Researcher: The target is a peptidase inhibitor family I36 protein from an unclassified Streptomyces.

Target sequence: MRRSVLKARITRSAGVALAAGVIGMGVMTTPAQAAAGSCYRDSICVWSKENFKGRYGRVEAQARHCTSSRSVGARSINNNTRFMLNMYSKTNCKGRVFSLNWGTKMKDGFPFPVKSFKTM

Starting nanobody, numbered sequentially: QVQLQESGGGLVQAGGSLRLSCTTSGLISSILNVSWFRQAPGEEREFVGAIFLSGGRTDYADSVKGRFTISRDNAKNTFYLQMNSLKTEDTAVYYCAAIAPLRRDPSEVKLYWGQGTQVTVSS

Predicted starting complex, target first:
Amino acid sequence: MRRSVLKARITRSAGVALAAGVIGMGVMTTPAQAAAGSCYRDSICVWSKENFKGRYGRVEAQARHCTSSRSVGARSINNNTRFMLNMYSKTNCKGRVFSLNWGTKMKDGFPFPVKSFKTM
Amino acid sequence: QVQLQESGGGLVQAGGSLRLSCTTSGLISSILNVSWFRQAPGEEREFVGAIFLSGGRTDYADSVKGRFTISRDNAKNTFYLQMNSLKTEDTAVYYCAAIAPLRRDPSEVKLYWGQGTQVTVSS
Repeated sequence: MRRSVLKARITRSAGVALAAGVIGMGVMTTPAQAAAGSCYRDSICVWSKENFKGRYGRVEAQARHCTSSRSVGARSINNNTRFMLNMYSKTNCKGRVFSLNWGTKMKDGFPFPVKSFKTM
Repeated sequence: QVQLQESGGGLVQAGGSLRLSCTTSGLISSILNVSWFRQAPGEEREFVGAIFLSGGRTDYADSVKGRFTISRDNAKNTFYLQMNSLKTEDTAVYYCAAIAPLRRDPSEVKLYWGQGTQVTVSS
């Protein structure tokens, strides 16, 4: 089967390449383009709307560091760090909280818009 | 997929105590944390407290700290909310919720909700 594992025609690169296996570089896994909700390693990525849409923000991980939103808060998030992440309903890591394990992302269903978060 | 069912709600006098239960079923070994929320009529759902299964840490909303305690019984797959020194302001429908990964993409998590149990605190 000569099926490339590419689902998208567009693009180009990111993630291109590891497919070191098959016909040179062209037959591998996911195309280079980032999937929805992609987040650079050791980063926390947030979006103002569900499903990793809307206004985007990214911060690099720091241990035990509170980051506050300057806007309406996040409704999807990718915790691509090695820290547990506490997510808060108010700025300055105050108000209601719920937590997200390391290496996980959540595209919707937040009990409140997340206005700050703290690495633990 | 995870299912949750609350029980133990009812009518209680101010100053009294009540224990709610949240029984979990389905893919329960994948649950990462369990939380309690409450919603009074006409108000938004608010966080009450949570227990994190790795390490057993608990957190509580300021309004219930010192009065409410979350615990678990692994043998029964049940989480408890012990509510002491109840006030009329604690009247609400109480929900439990769990965060667990999706089977299809274990890095993606979802929040699963129970159906709720009514707590009414009379003066």

Modeller: All structures and binding outcomes here are computed predictions, not measurements.

Researcher: What do P106L and L111F, in the binder's CDR3 loop, do?

Modeller: The predicted effect is positive, and both are kept. L111 touches only target M106, whereas F111 also reaches target F98 and P111, so the ring plausibly covers this hydrophobic patch better. Binder position 106 has no stable contact either way.

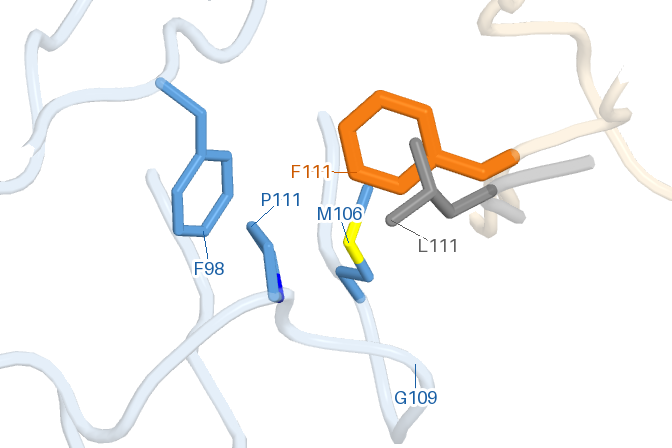
L111F beside target F98, M106 and P111, with the old side chain gray, the new one orange and target residues blue. Only one of the repeated predictions is pictured each time, with dashes for its possible hydrogen bonds; some don't hold up in repeat predictions, and the text doesn't count them.

Researcher: What about adding R103Y and V109L, also in CDR3?

Modeller: The predicted effect is strongly negative. V109 rests against target T104 and M106 and pairs backbones with target K105, while R103 has no lasting contact. The variant cannot be placed reliably, so its contacts are unknown.

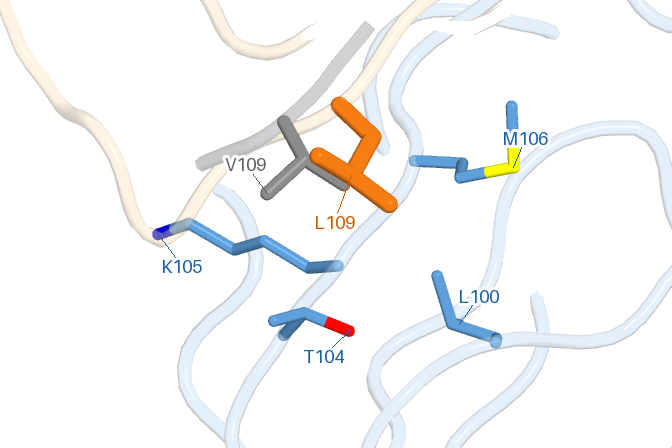
V109L near target T104, K105 and M106.

Researcher: And V109L with K110S?

Modeller: That has a large negative predicted effect. Binder K110 only grazes target M106 beforehand, and no dependable binding arrangement emerges to explain the drop.

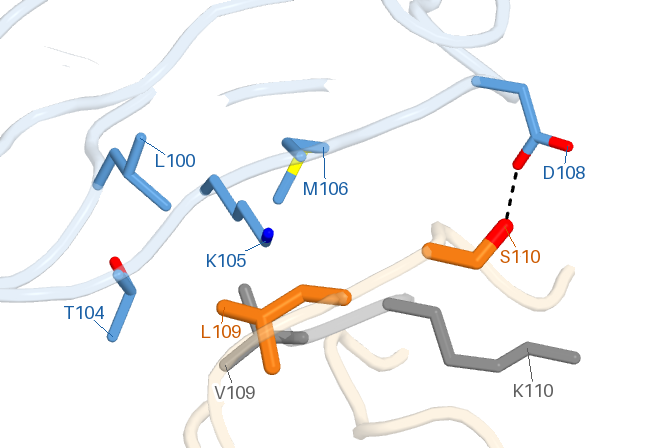
V109L and K110S with target T104, M106 and D108.

Researcher: How do L32K in CDR1 and S107D in CDR3 fare?

Modeller: The prediction is sharply negative. L32 lies against target N101, and S107 pairs backbones with target K105. The new charges may be poorly accommodated, but the variant's placement is too uncertain to tell.

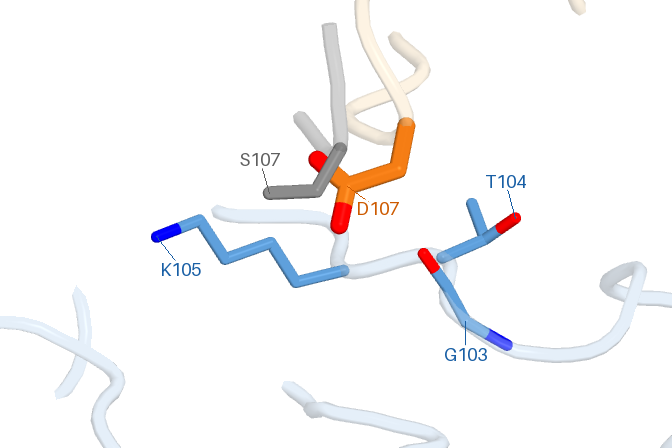
S107D beside target G103, T104 and K105.

Researcher: What if V109L comes with F111M?

Modeller: The predicted effect is strongly negative, with no trustworthy pose. The ring that covers target F98, M106 and P111 is gone, though V109L is also suspect, having now appeared in three losing pairs.

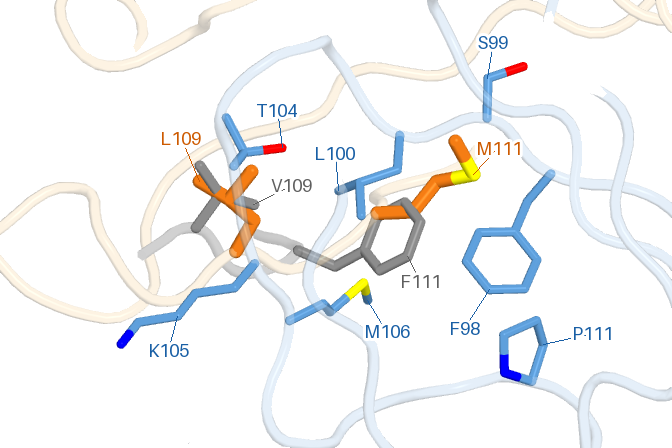
V109L and F111M among target F98, T104, M106 and P111.

Researcher: What comes of L102G and S107R in CDR3?

Modeller: A positive predicted effect, making this the best design so far. R107 retains serine's backbone bond to target K105, adds hydrogen bonds to target N78 and the G103 backbone, and leans on G103. Its longer reach may help, although L102G, with no stable contact before or after, could contribute too.

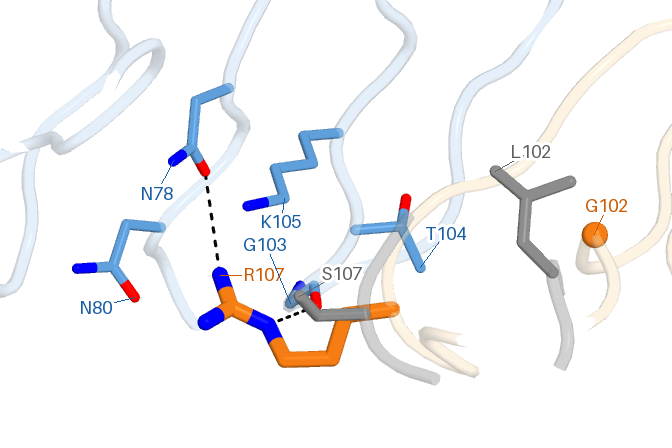
S107R and L102G with target N78, G103 and K105.

Researcher: What about V109L, K110S and F111M together?

Modeller: The predicted effect is positive, and all three are carried forward. L109 keeps valine's contacts and adds backbone pairing with target K107. S110 hydrogen-bonds to target K107 and D108. M111 trades the ring's contacts for a backbone bond to target D108 and packing against G109.

The binder also shifts. Its framework E43 gains a salt bridge to target R96, E46 rests against that arginine, and E44 hydrogen-bonds to target S89. Binder L32, F47 and F52 leave target N101, V97 and S99, respectively. The three mutations may cooperate to extend the backbone pairing, but G102 and R107 are also new since the losing pairs.

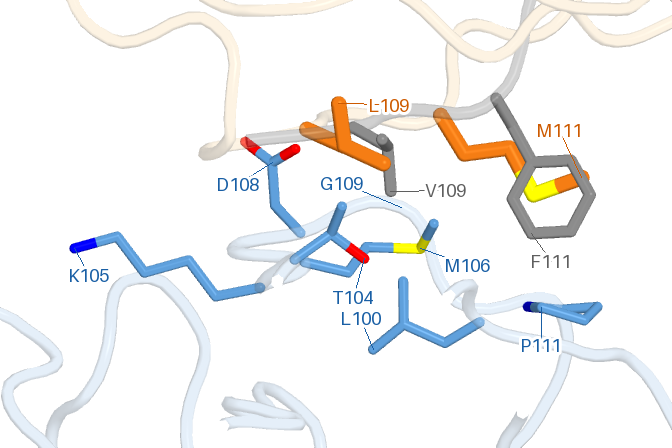
V109L and F111M alongside target T104, M106, D108 and G109.

Researcher: From there, what do R107Y and L109Y do?

Modeller: Their predicted effect is strongly negative. Y109 holds leucine's contacts, but Y107 loses the backbone bond to target K105. Salt bridges from binder D105 to target K105 and binder E43 to target R96 also go, as does binder E44's hydrogen bond. Some added packing apparently cannot compensate.

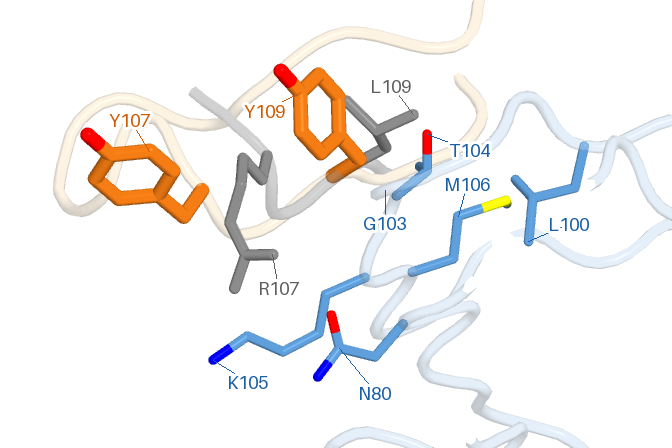
L109Y and R107Y near target T104, K105 and M106.

Researcher: And I99L with P101R, earlier in CDR3?

Modeller: This step's predicted effect is positive, so both stay. L99 touches target M106 as isoleucine does, and position 101 still has no consistent partner. The benefit may be indirect: binder R45 now meets target P111, and binder E46 gains a salt bridge to target R96.

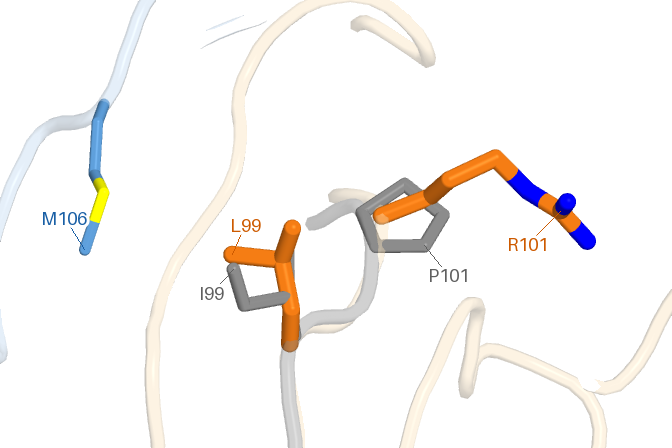
I99L and P101R with target M106.

Researcher: What happens with E108N and S110N in CDR3?

Modeller: The predicted effect is large and negative, and the binder's position becomes uncertain. E108 packs against target F52, K105 and K107 and forms a salt bridge with K105, which neutral asparagine cannot do. Replacing S110 may also disturb its hydrogen bonds.

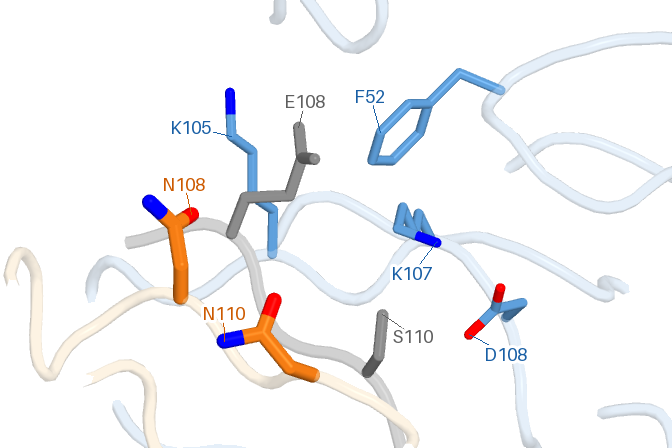
E108N and S110N beside target F52, K105, K107 and D108.

Researcher: What about L32E and R103Y?

Modeller: The predicted effect is about neutral, and neither is adopted. Neither position engages the target steadily, before or after. Binder E46 loses its salt bridge to target R96, suggesting that bridge is not decisive alone.

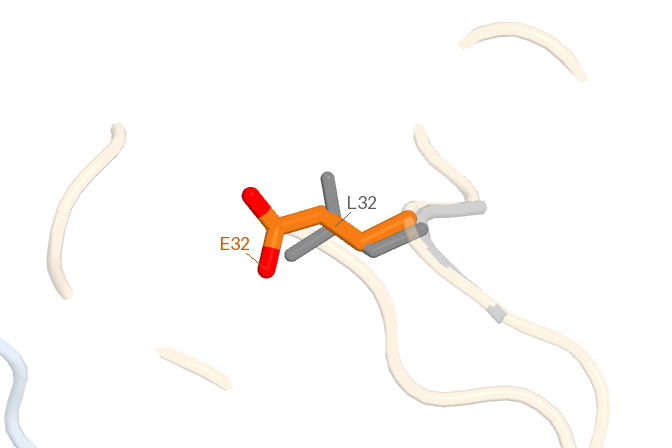
L32E, with no target residue close enough to draw.

Researcher: How do R107K and L109A compare with the best design so far?

Modeller: They come out strongly negative in the prediction. Both keep their backbone bonds, but alanine lacks leucine's packing against target T104, and the binder's E46 salt bridge disappears. Backbone pairing alone seems insufficient, though the lysine may share the blame.

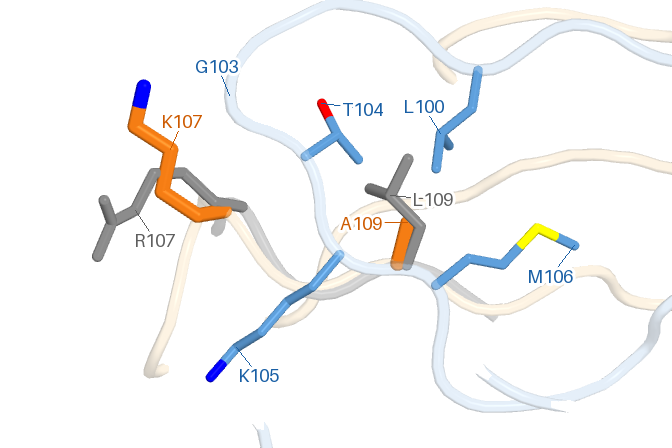
L109A and R107K near target G103, T104 and K105.

Researcher: And R107H, L109M and S110A?

Modeller: The predicted effect is heavily negative, with no credible pose to inspect. Alanine lacks serine's hydroxyl, a likely partner for target K107 and D108, but its role cannot be separated from the changes at the two backbone-pairing positions.

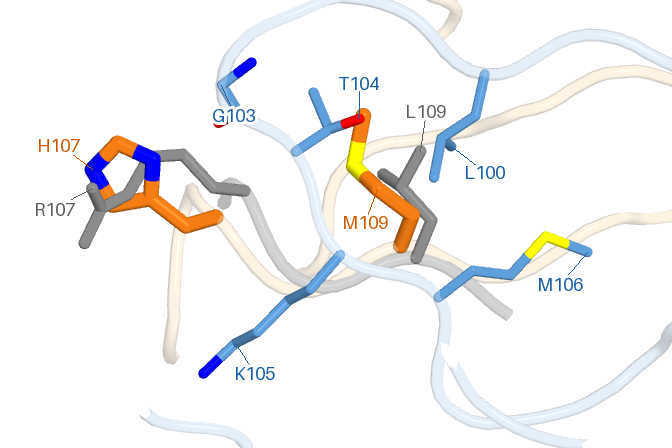
L109M and R107H with target T104, K105 and M106.

Researcher: What do E108D and L109F give?

Modeller: A strongly negative predicted effect. F109 preserves leucine's contacts, and binder R107 regains a bond to target N78. The shorter D108, however, only packs against target K105, losing the salt bridge and target F52 and K107. Reach probably matters here.

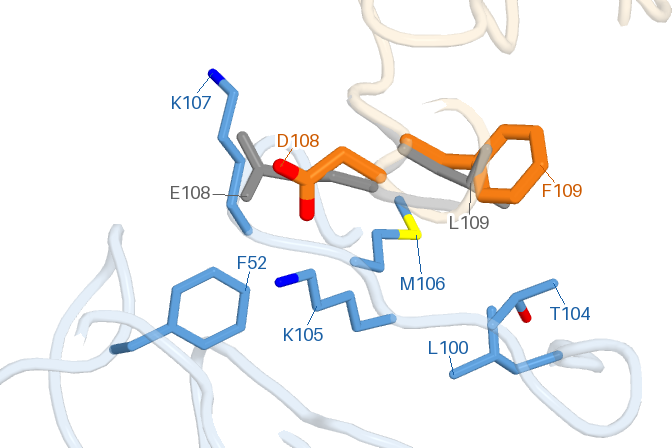
L109F and E108D among target F52, T104, K105 and K107.

Researcher: And E108D with L109I?

Modeller: Again the predicted effect is strongly negative. I109 keeps leucine's contacts and D108 keeps the salt bridge, but glutamate's packing is lost, along with binder M111's backbone bond to target D108. Charge alone appears not to replace glutamate.

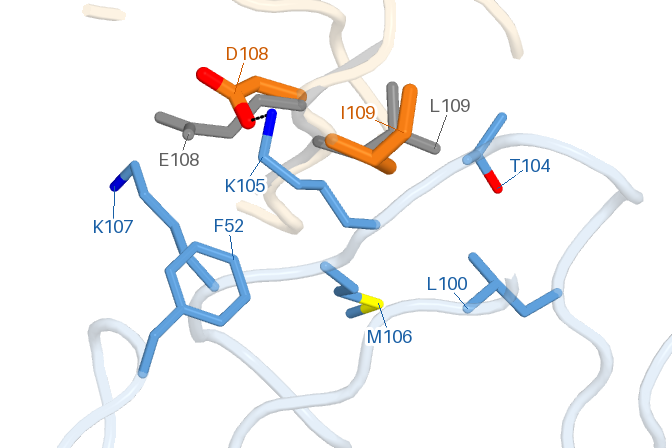
L109I and E108D beside target F52, T104, K105 and K107.

Researcher: What about E108K with M111V?

Modeller: The prediction is steeply negative, and no reliable complex emerges. Lysine would put a positive charge beside target K105 and K107, inviting repulsion. Valine might also miss methionine's packing against target M106 and G109.

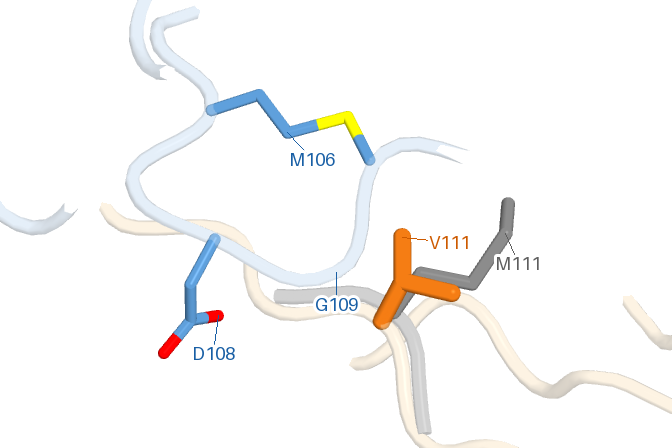
M111V laid onto the earlier design's pose, with target M106, D108 and G109.

Researcher: How do L109N and S110G fare?

Modeller: Their predicted effect is strongly negative, leaving the pose unresolved. A polar amide may poorly replace leucine against target T104, while glycine removes the hydroxyl and could loosen the loop.

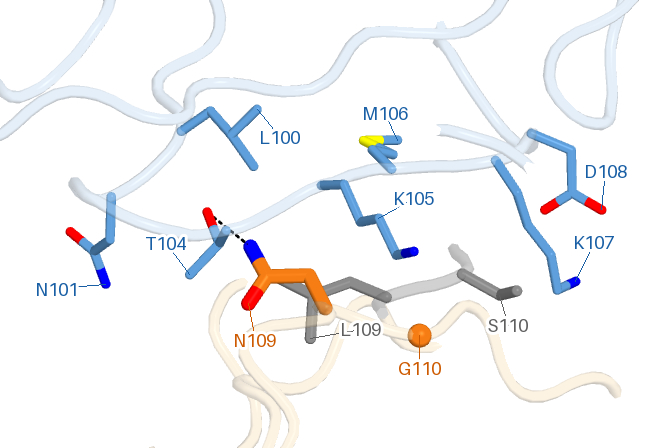
L109N and S110G near target T104, K107 and D108.

Researcher: And L109F with S110G?

Modeller: The predicted effect is negative. F109 maintains the packing and backbone bonds, but G110 merely brushes target M106, K107 and D108. Losing serine's hydrogen bonds is a plausible cause.

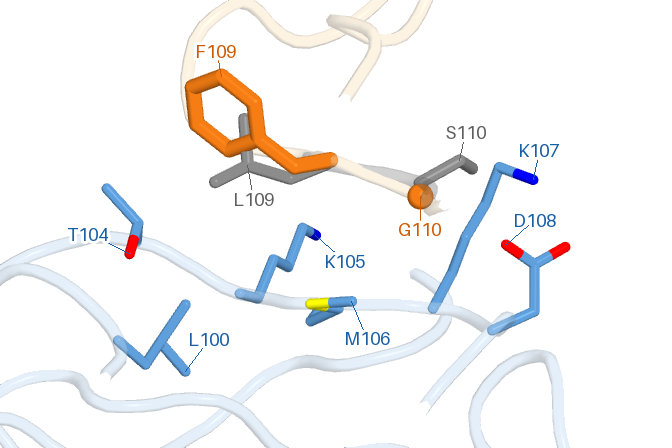
L109F and S110G with target T104, M106, K107 and D108.

Researcher: Which design is best overall?

Modeller: The one carrying I99L, P101R, L102G, P106L, S107R, V109L, K110S and L111M. It is predicted to be far better than the start, with a confidently modelled interface.

Final sequence: QVQLQESGGGLVQAGGSLRLSCTTSGLISSILNVSWFRQAPGEEREFVGAIFLSGGRTDYADSVKGRFTISRDNAKNTFYLQMNSLKTEDTAVYYCAALARGRRDLRELSMYWGQGTQVTVSS

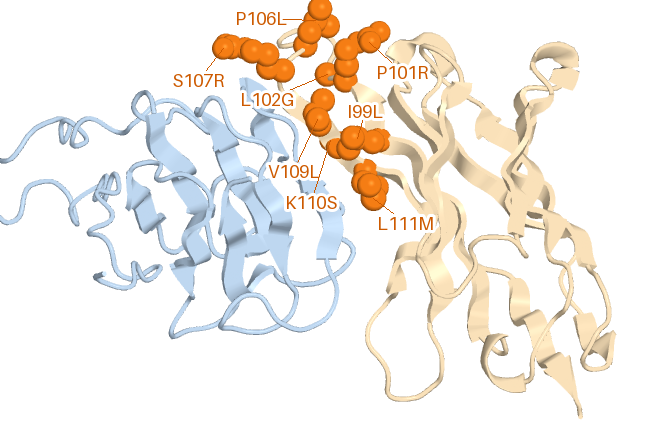
The whole final complex, with the target pale blue, the binder pale orange and side chains that differ from the start as orange spheres.

Researcher: What does this target want from a binder?

Modeller: The predictions favor a CDR3 whose backbone at 107, 109 and 111 pairs with target K105, K107 and D108. Along that stretch they favor arginine at 107, glutamate at 108 for both charge and reach, leucine at 109 against target T104, a small hydrogen-bonding serine at 110, and methionine at 111 against target M106 and G109.

Around it, binder D105 offers another negative charge to target K105, and binder L99 covers target M106. The framework's acidic E43, E44 and E46 meet target R96 and S89, while its F37, R45 and W113 pack against target P111.

The predictions disfavor combinations that shorten, neutralize or reverse the binder's E108, replace S110, or swap out R107 and L109. Since every step combines mutations, these preferences are inferences, and they depend on context: leucine at 109 appears in three losing designs before it joins a winning one.